A phenylalanine in a loop, with an aspartate beside it, marked the site on a DapH/DapD/GlmU-related protein from Actinomycetes against which an 85-residue minibinder was varied. All structures and binding outcomes here were computed, not measured.

Target sequence: MTGCFINFDAVFLDPAPITLGNHVQIGPRCQLLTPLHPMEDHEARKAGVESAGPITIGNNVWLGGGVIVCPNVTIGDNVVIGAGSVVTRDIPSHTFAAGYPARVKREI

Starting binder: SFALRLSLLEAEAIEDQLVATLAEQGFGLKEATPLPTDDPNVTRTRLIFKSDKDDPDAPPALRVDVTKVRRGNRWRAALEFSDAN

The predicted pose of the binder on its target:
């Protein structure tokens, strides 16, 4: 894991693995969140049922400041995520994505 | 690549958290060297970790430069990971 930089105030919640490739730049205040709680099963949520989905980030990726990455997300290689985005689904390699939820905007 | 398990909410204890976390993953702390800064509110420390396992997917050594910045009563931390070889 060479060439990575994790900027100030980042949060890694990792009951499931968070895996970074090489040359990953994590902007300030980014949150990588693997915990999951039941959404529709109200009794299970009340009972404290919890699971987790892993996060995988490839090589040469830049997460802009304040990006949130949700559980069960794979970000490919050579990706840029615009500041403040919420990544809820996988992002293919060689793309710029941004927004809430993050959408691929163009190839790069 | 390897799994990174950190919480960065406790910046004052980040070096201890990092040492414990990397030790669980087979990387032992071998050196800790203060780095110079021009700002009395900033401290920088270079940590060198060595692997105690022959894992072809993991680097044999990691350098982690920890920058801590004091803002009022709070500390903030940033981490830079490099190959140490």
């Amino acid at each position: 894991m060479t060439g990575c930089f994790i900027n100030f105030d980042a949060v890694f919640l990792d009951p499931a693995p968070i895996t970074l490739g090489n040359h990953v730049q994590i902007g300030p205040r980014c949150q990588l969140l693997t915990p999951l709680h039941p959404m529709e099963d109200h009794e299970a949520r009340k009972a404290g049922v919890e699971s987790a989905g892993p996060i995988t980030i490839g090589n040469n990726v830049w997460l802009g400041g304040g990006v949130i990455v949700c559980p069960n997300v794979t970000i490919g290689d050579n990706v840029v995520i615009g500041a403040g985005s919420v990544v809820t689904r996988d992002i293919p390699s060689h793309t710029f994505a941004a927004g809430y939820p993050a959408r691929v905007k163009r190839e790069i | 690549s390897f799994a990174l398990r950190l919480s960065l909410l406790e910046a004052e204890a980040i070096e201890d958290q990092l040492v414990a976390t990397l030790a669980e993953q087979g990387f032992g702390l071998k050196e800790a060297t203060p780095l110079p800064t021009d700002d009395p509110n900033v401290t920088r420390t270079r940590l060198i970790f060595k692997s105690d396992k022959d894992d072809p997917d993991a680097p044999p050594a990691l350098r982690v430069d920890v920058t801590k910045v004091r803002r009022g009563n709070r500390w903030r931390a940033a981490l830079e990971f490099s190959d140490a070889n």

The binder's fifth strand paired with the target backbone, L79 with target I6 and F81 with target G3 and C4. Its V69, R76 and A78 gathered around that phenylalanine, target F8, while R76 and R5 formed salt bridges with target D9 and D14, respectively. Each variant was made from the best design so far, the parent. Residues belong to the binder unless marked as the target's.

Once F2->E + F81->Y was made, the binder was predicted to grip more loosely than the parent. Both phenylalanines had rested on target M1, and F81 also on target I6. No reliable pose emerged, perhaps because a charge and a hydroxyl suited these nonpolar neighbours poorly.

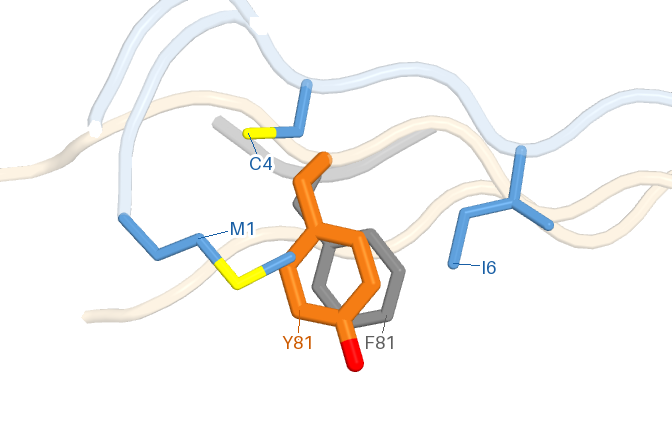
F81->Y, laid onto the parent's pose near target M1, C4 and I6, with the old side chain gray, the new one orange and target residues blue. In every panel, a dashed line is a polar contact in that particular model; the text goes by what most predictions agree on, which may be fewer bonds.

Versus the parent, L8->Y + V69->A + A78->V + D83->I was predicted to bind worse. V69 and A78 had flanked target F8, and D83 had lain against target T2. Reshaping these contacts may have spoiled the fit, but the variant could not be placed with confidence.

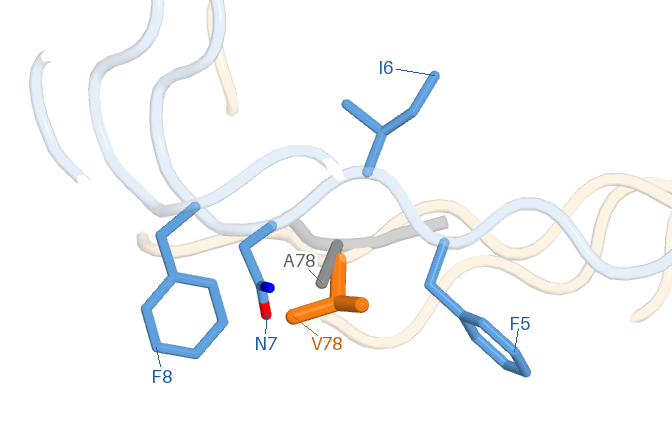
A78->V beside target F5, I6, N7 and F8.

The prediction for L9->R + R76->S was an improvement, and this became the parent. R9 lay against target D9 and V11, where leucine had made no steady contact. S76 replaced the salt bridge with hydrogen bonds to target D9, including its backbone. Although R5 lost its salt bridge, L6 paired with the backbone of target F12 and L4 reached target L20, suggesting a better-seated first strand.

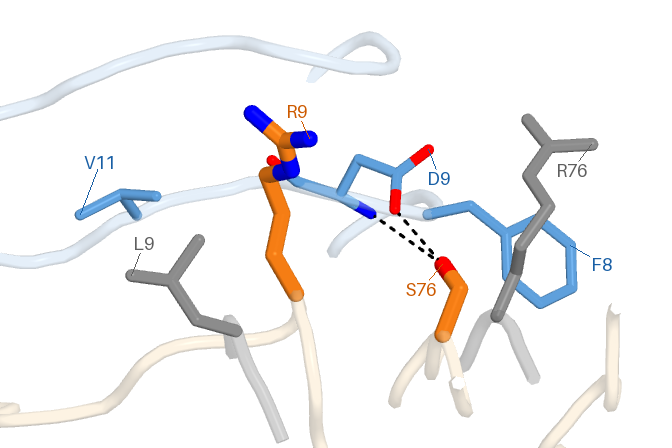
R76->S and L9->R with target F8, D9 and V11.

With F2->I + A13->D in place, the modelled grip tightened, and both substitutions were kept. I2 rested on target M1 as phenylalanine had, and loop position 13 still made no steady contact. The contacts did not explain the gain.

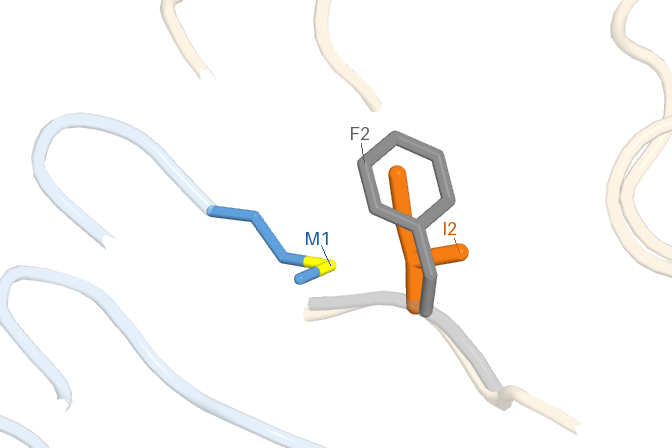
F2->I next to target M1.

Against the parent, R9->L + F27->Y + S76->R + A78->G was predicted to bind far worse. Leucine kept the contacts of R9, and R76 regained the salt bridge with target D9, which serine only grazed in this parent. Glycine, however, gave up alanine's packing on target F5, N7 and F8, and T67 also left that last ring. A missing methyl group and a more flexible strand may have contributed; position 27 stayed off the interface.

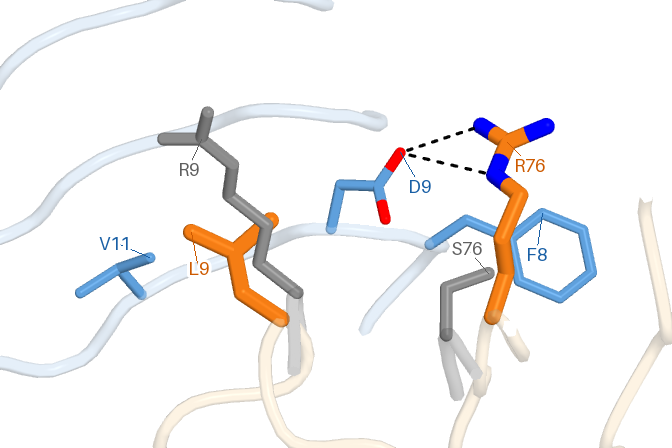
R9->L and S76->R with target F8, D9 and V11.

The computed result for L4->M + E80->I was a large setback. In the first strand, methionine kept leucine's contacts and added target I6 and L20. I80 remained on target F5, but A78 lost its hold on that ring. Touching more of the target did not ensure a better fit, and the size of the loss was unexplained.

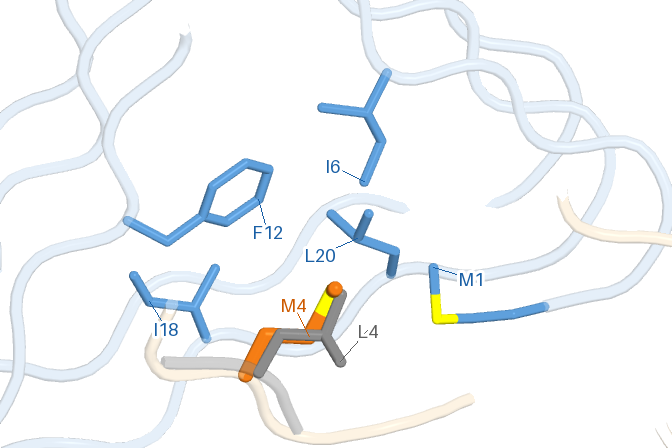
L4->M among target M1, I6, F12, I18 and L20.

Once L4->Y + F81->Y was introduced, the expected grip was far looser. L4 had lain against target M1 and F12, and F81 against target M1, C4 and I6. The variant had no dependable pose; larger, hydroxyl-bearing side chains plausibly fitted this hydrophobic surface badly.

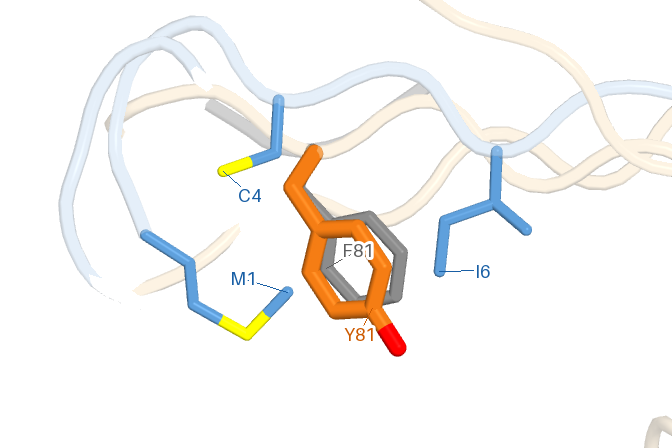
F81->Y, laid onto the parent's pose, with target M1, C4 and I6.

Compared with the parent, R5->Q + R71->Q was predicted to bind far worse. R5 had leaned on target D14, and R71 in the fourth strand had formed a salt bridge with target D9. Removing positive charge near both acids may have mattered, though the new complex was too uncertain to tell.

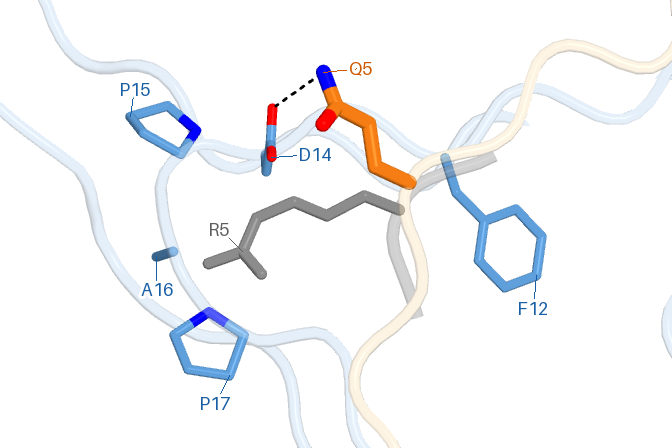
R5->Q near target F12, D14, P15, A16 and P17.

In the model, R74->K + A78->R was a neutral change, and the parent stayed. R78 kept alanine's contacts with target F5, N7 and F8, so there seemed to be room for a long, flexible side chain. K74 lost the salt bridge with target D9, which was either dispensable or offset by the other substitution.

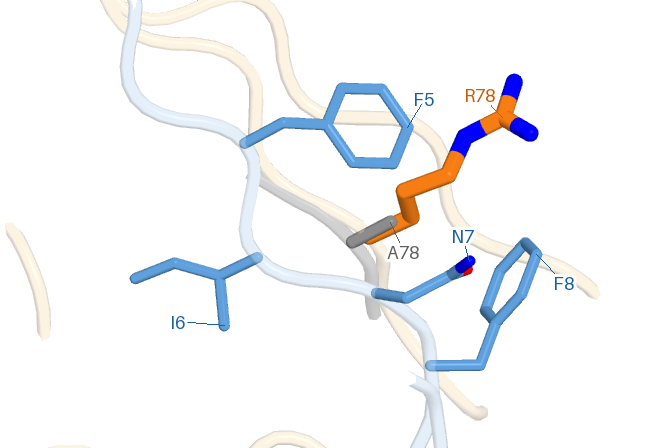
A78->R against target F5, I6, N7 and F8.

After R5->A + S82->R, the binder was predicted to hold more tightly, and it became the parent. Alanine still touched target D14, suggesting that this contact needed no positive charge. R82 merely brushed target T2 and G3, where serine had made no steady contact. Neither change clearly accounted for the gain.

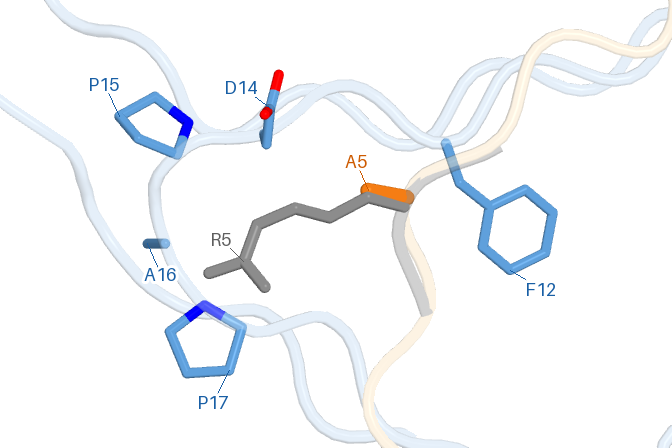
R5->A near target F12, D14, P15, A16 and P17.

Versus the parent, R74->H + A78->P had far worse predicted binding. It removed the arginine paired with target D9 and put proline beside target F5, N7 and F8, leaving no trustworthy pose. Proline lacks an amide hydrogen and restricts the backbone, so it may have distorted the fifth strand.

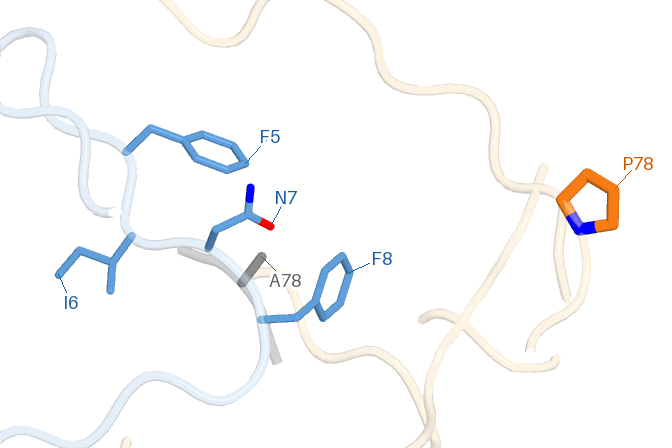
A78->P, laid onto the parent's pose, with target F5, I6, N7 and F8.

For A5->R + A77->P, the prediction was a large setback. Position 5 moved from target D14 to target P17 and the backbone of target P15, while position 77 still only skimmed the surface. I2 gained a backbone hydrogen bond with target L20, but L4 and L6 both lost target F12, suggesting an unfavourable shift of the first strand.

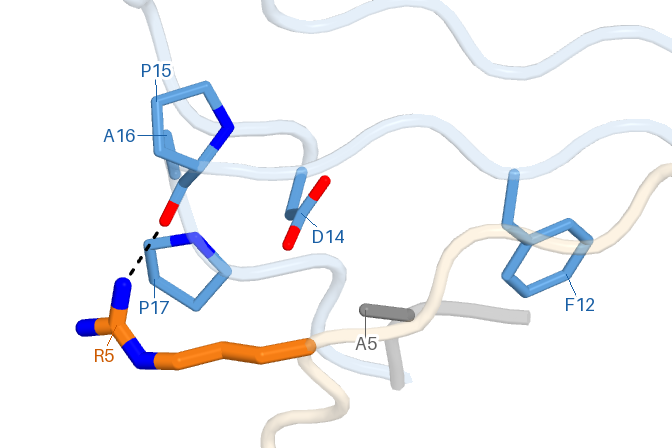
A5->R near target F12, D14, P15, A16 and P17.

Once A3->P + A5->R + R9->H + K50->Y was made, the modelled grip loosened greatly. P3 only grazed target P17, where alanine had packed, and H9 kept target V11 but lost target D9. R5 stayed on target D14, and position 50 made no steady contact. The weakened contacts at positions 3 and 9 were plausible causes.

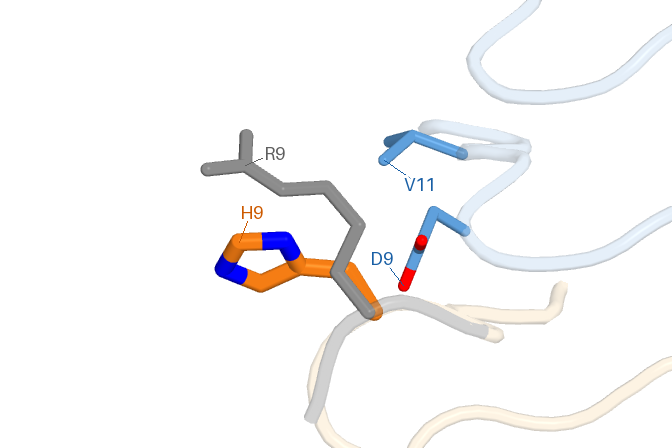
R9->H beside target D9 and V11.

Relative to the parent, E80->S + F81->M was expected to bind far worse. E80 had covered target F5, while F81 had combined backbone pairing with packing on target M1, C4 and I6. No reliable pose remained, possibly because a short serine and a flexible methionine could not supply the same surface.

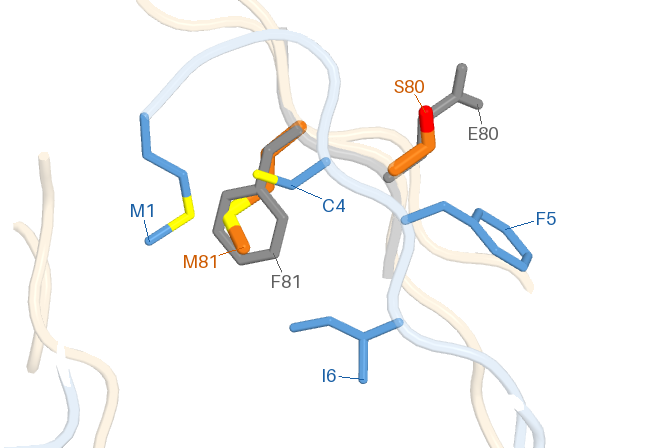
F81->M and E80->S with target M1, C4, F5 and I6.

The computed verdict on R9->S + R74->M was a large setback. Serine still touched target D9 but no longer reached target V11, and methionine could not replace the salt bridge of R74. Lost reach and lost positive charge around the aspartate may both have counted.

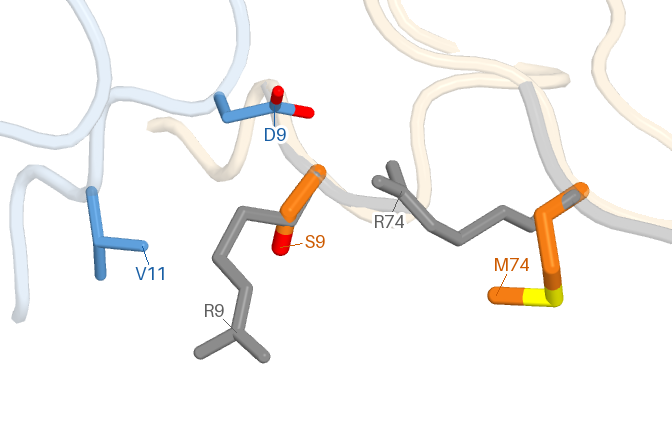
R9->S and R74->M beside target D9 and V11.

With A3->E + E10->D + N41->D + E80->D, the predicted grip was tighter, and all were carried forward. E3 stayed on target P17 and D80 on target F5, while loop positions 10 and 41 made no steady contact. L4 left target M1, but I2 gained a backbone hydrogen bond with target L20. Extending the strand pairing while retaining target F12 may have helped, though no single substitution could be credited.

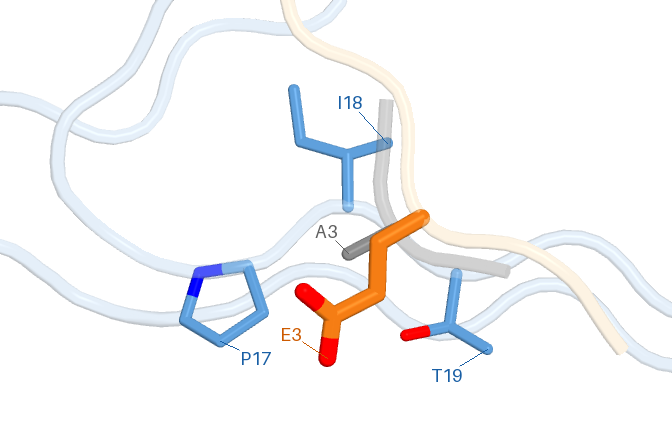
A3->E alongside target P17, I18 and T19.

Against the parent, L8->Y + L62->Y was modelled as binding far worse. L8 had nestled against target I6, D9 and A10, pairing with the backbone of the last; tyrosine made only glancing contact. Y62 gained packing and a hydrogen bond at target M1, but A5, L6 and R9 all lost contacts. The bulkier ring at position 8 may have pried the loop away.

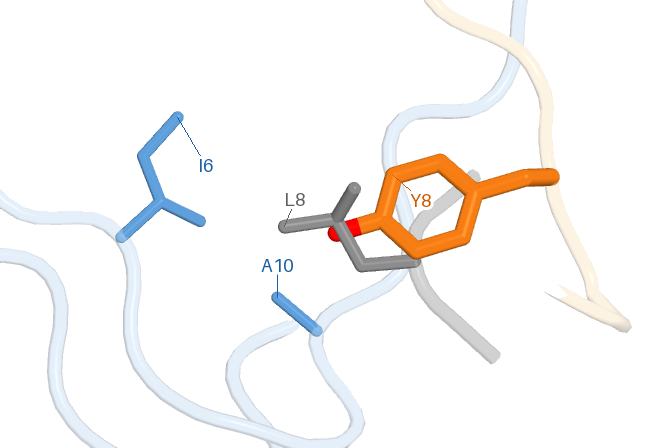
L8->Y near target I6 and A10, with the parent laid onto the variant's pose.

For L4->F + A78->V, the model indicated a large setback. L4 had fitted against target F12 and L20, and A78 against target F5, N7 and F8. An aromatic ring or a branched valine might have crowded these sites, but the variant's placement was too uncertain to show it.

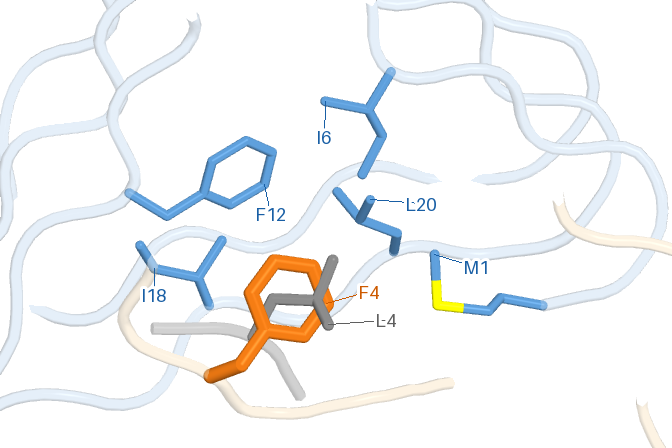
L4->F among target M1, I6, F12, I18 and L20.

Once E3->P + S76->A + F81->M + D83->P was made, the expected grip was far looser, with no credible pose. Alanine lacked the hydroxyl that S76 had offered target D9, and methionine removed the ring lying on target M1, C4 and I6. The prolines may also have disturbed the strands beside target P17 and T2.

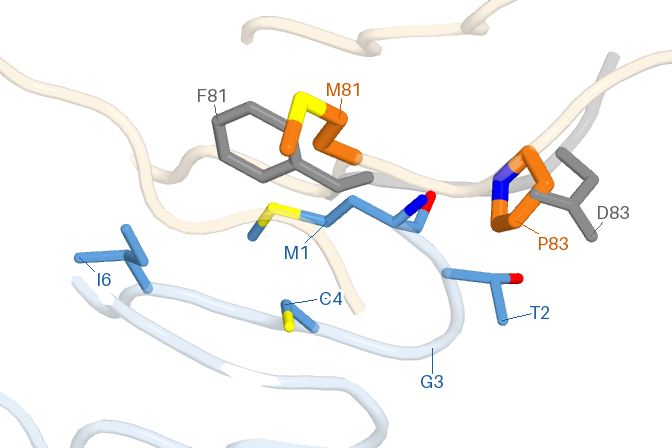
F81->M and D83->P, laid onto the parent's pose, with target M1, T2, G3, C4 and I6.

The best design overall was the variant that introduced A3->E + E10->D + N41->D + E80->D, having inherited L9->R + R76->S, F2->I + A13->D and R5->A + S82->R. It was predicted to bind far better than the starting binder, with a confidently modelled interface.

Final binder: SIELALSLRDAEDIEDQLVATLAEQGFGLKEATPLPTDDPDVTRTRLIFKSDKDDPDAPPALRVDVTKVRRGNRWSAALDFRDAN

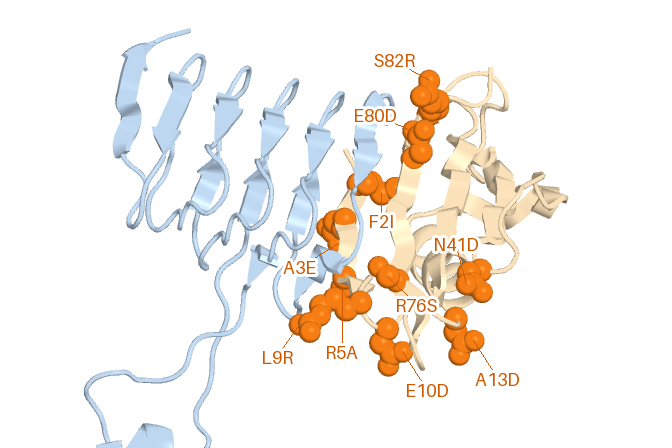
The whole final complex, with the target pale blue, the binder pale orange and side chains that differ from the start as orange spheres.

The predictions favored a binder that paired with the target backbone along two stretches: I2, L4, L6 and L8 with target L20, I18, F12 and A10, and L79 and F81 with target I6, G3 and C4. They favored leucine at positions 4 and 8 and phenylalanine at 81 against the hydrophobic surface, with T67, V69 and A78 around target F8 and an acidic residue at 80 over target F5. Target D9 was best served by a small hydrogen-bonding serine at 76 and a long arginine at 9; the salt bridge from R74 was less clearly needed.

Variants fared worse in the predictions when they put proline in a contacting strand, aromatic rings at 4 or 8, methionine at 4, tyrosine or methionine at 81, or glycine or valine at 78, where arginine was tolerated. Because substitutions always came in groups, each of these preferences remained an inference.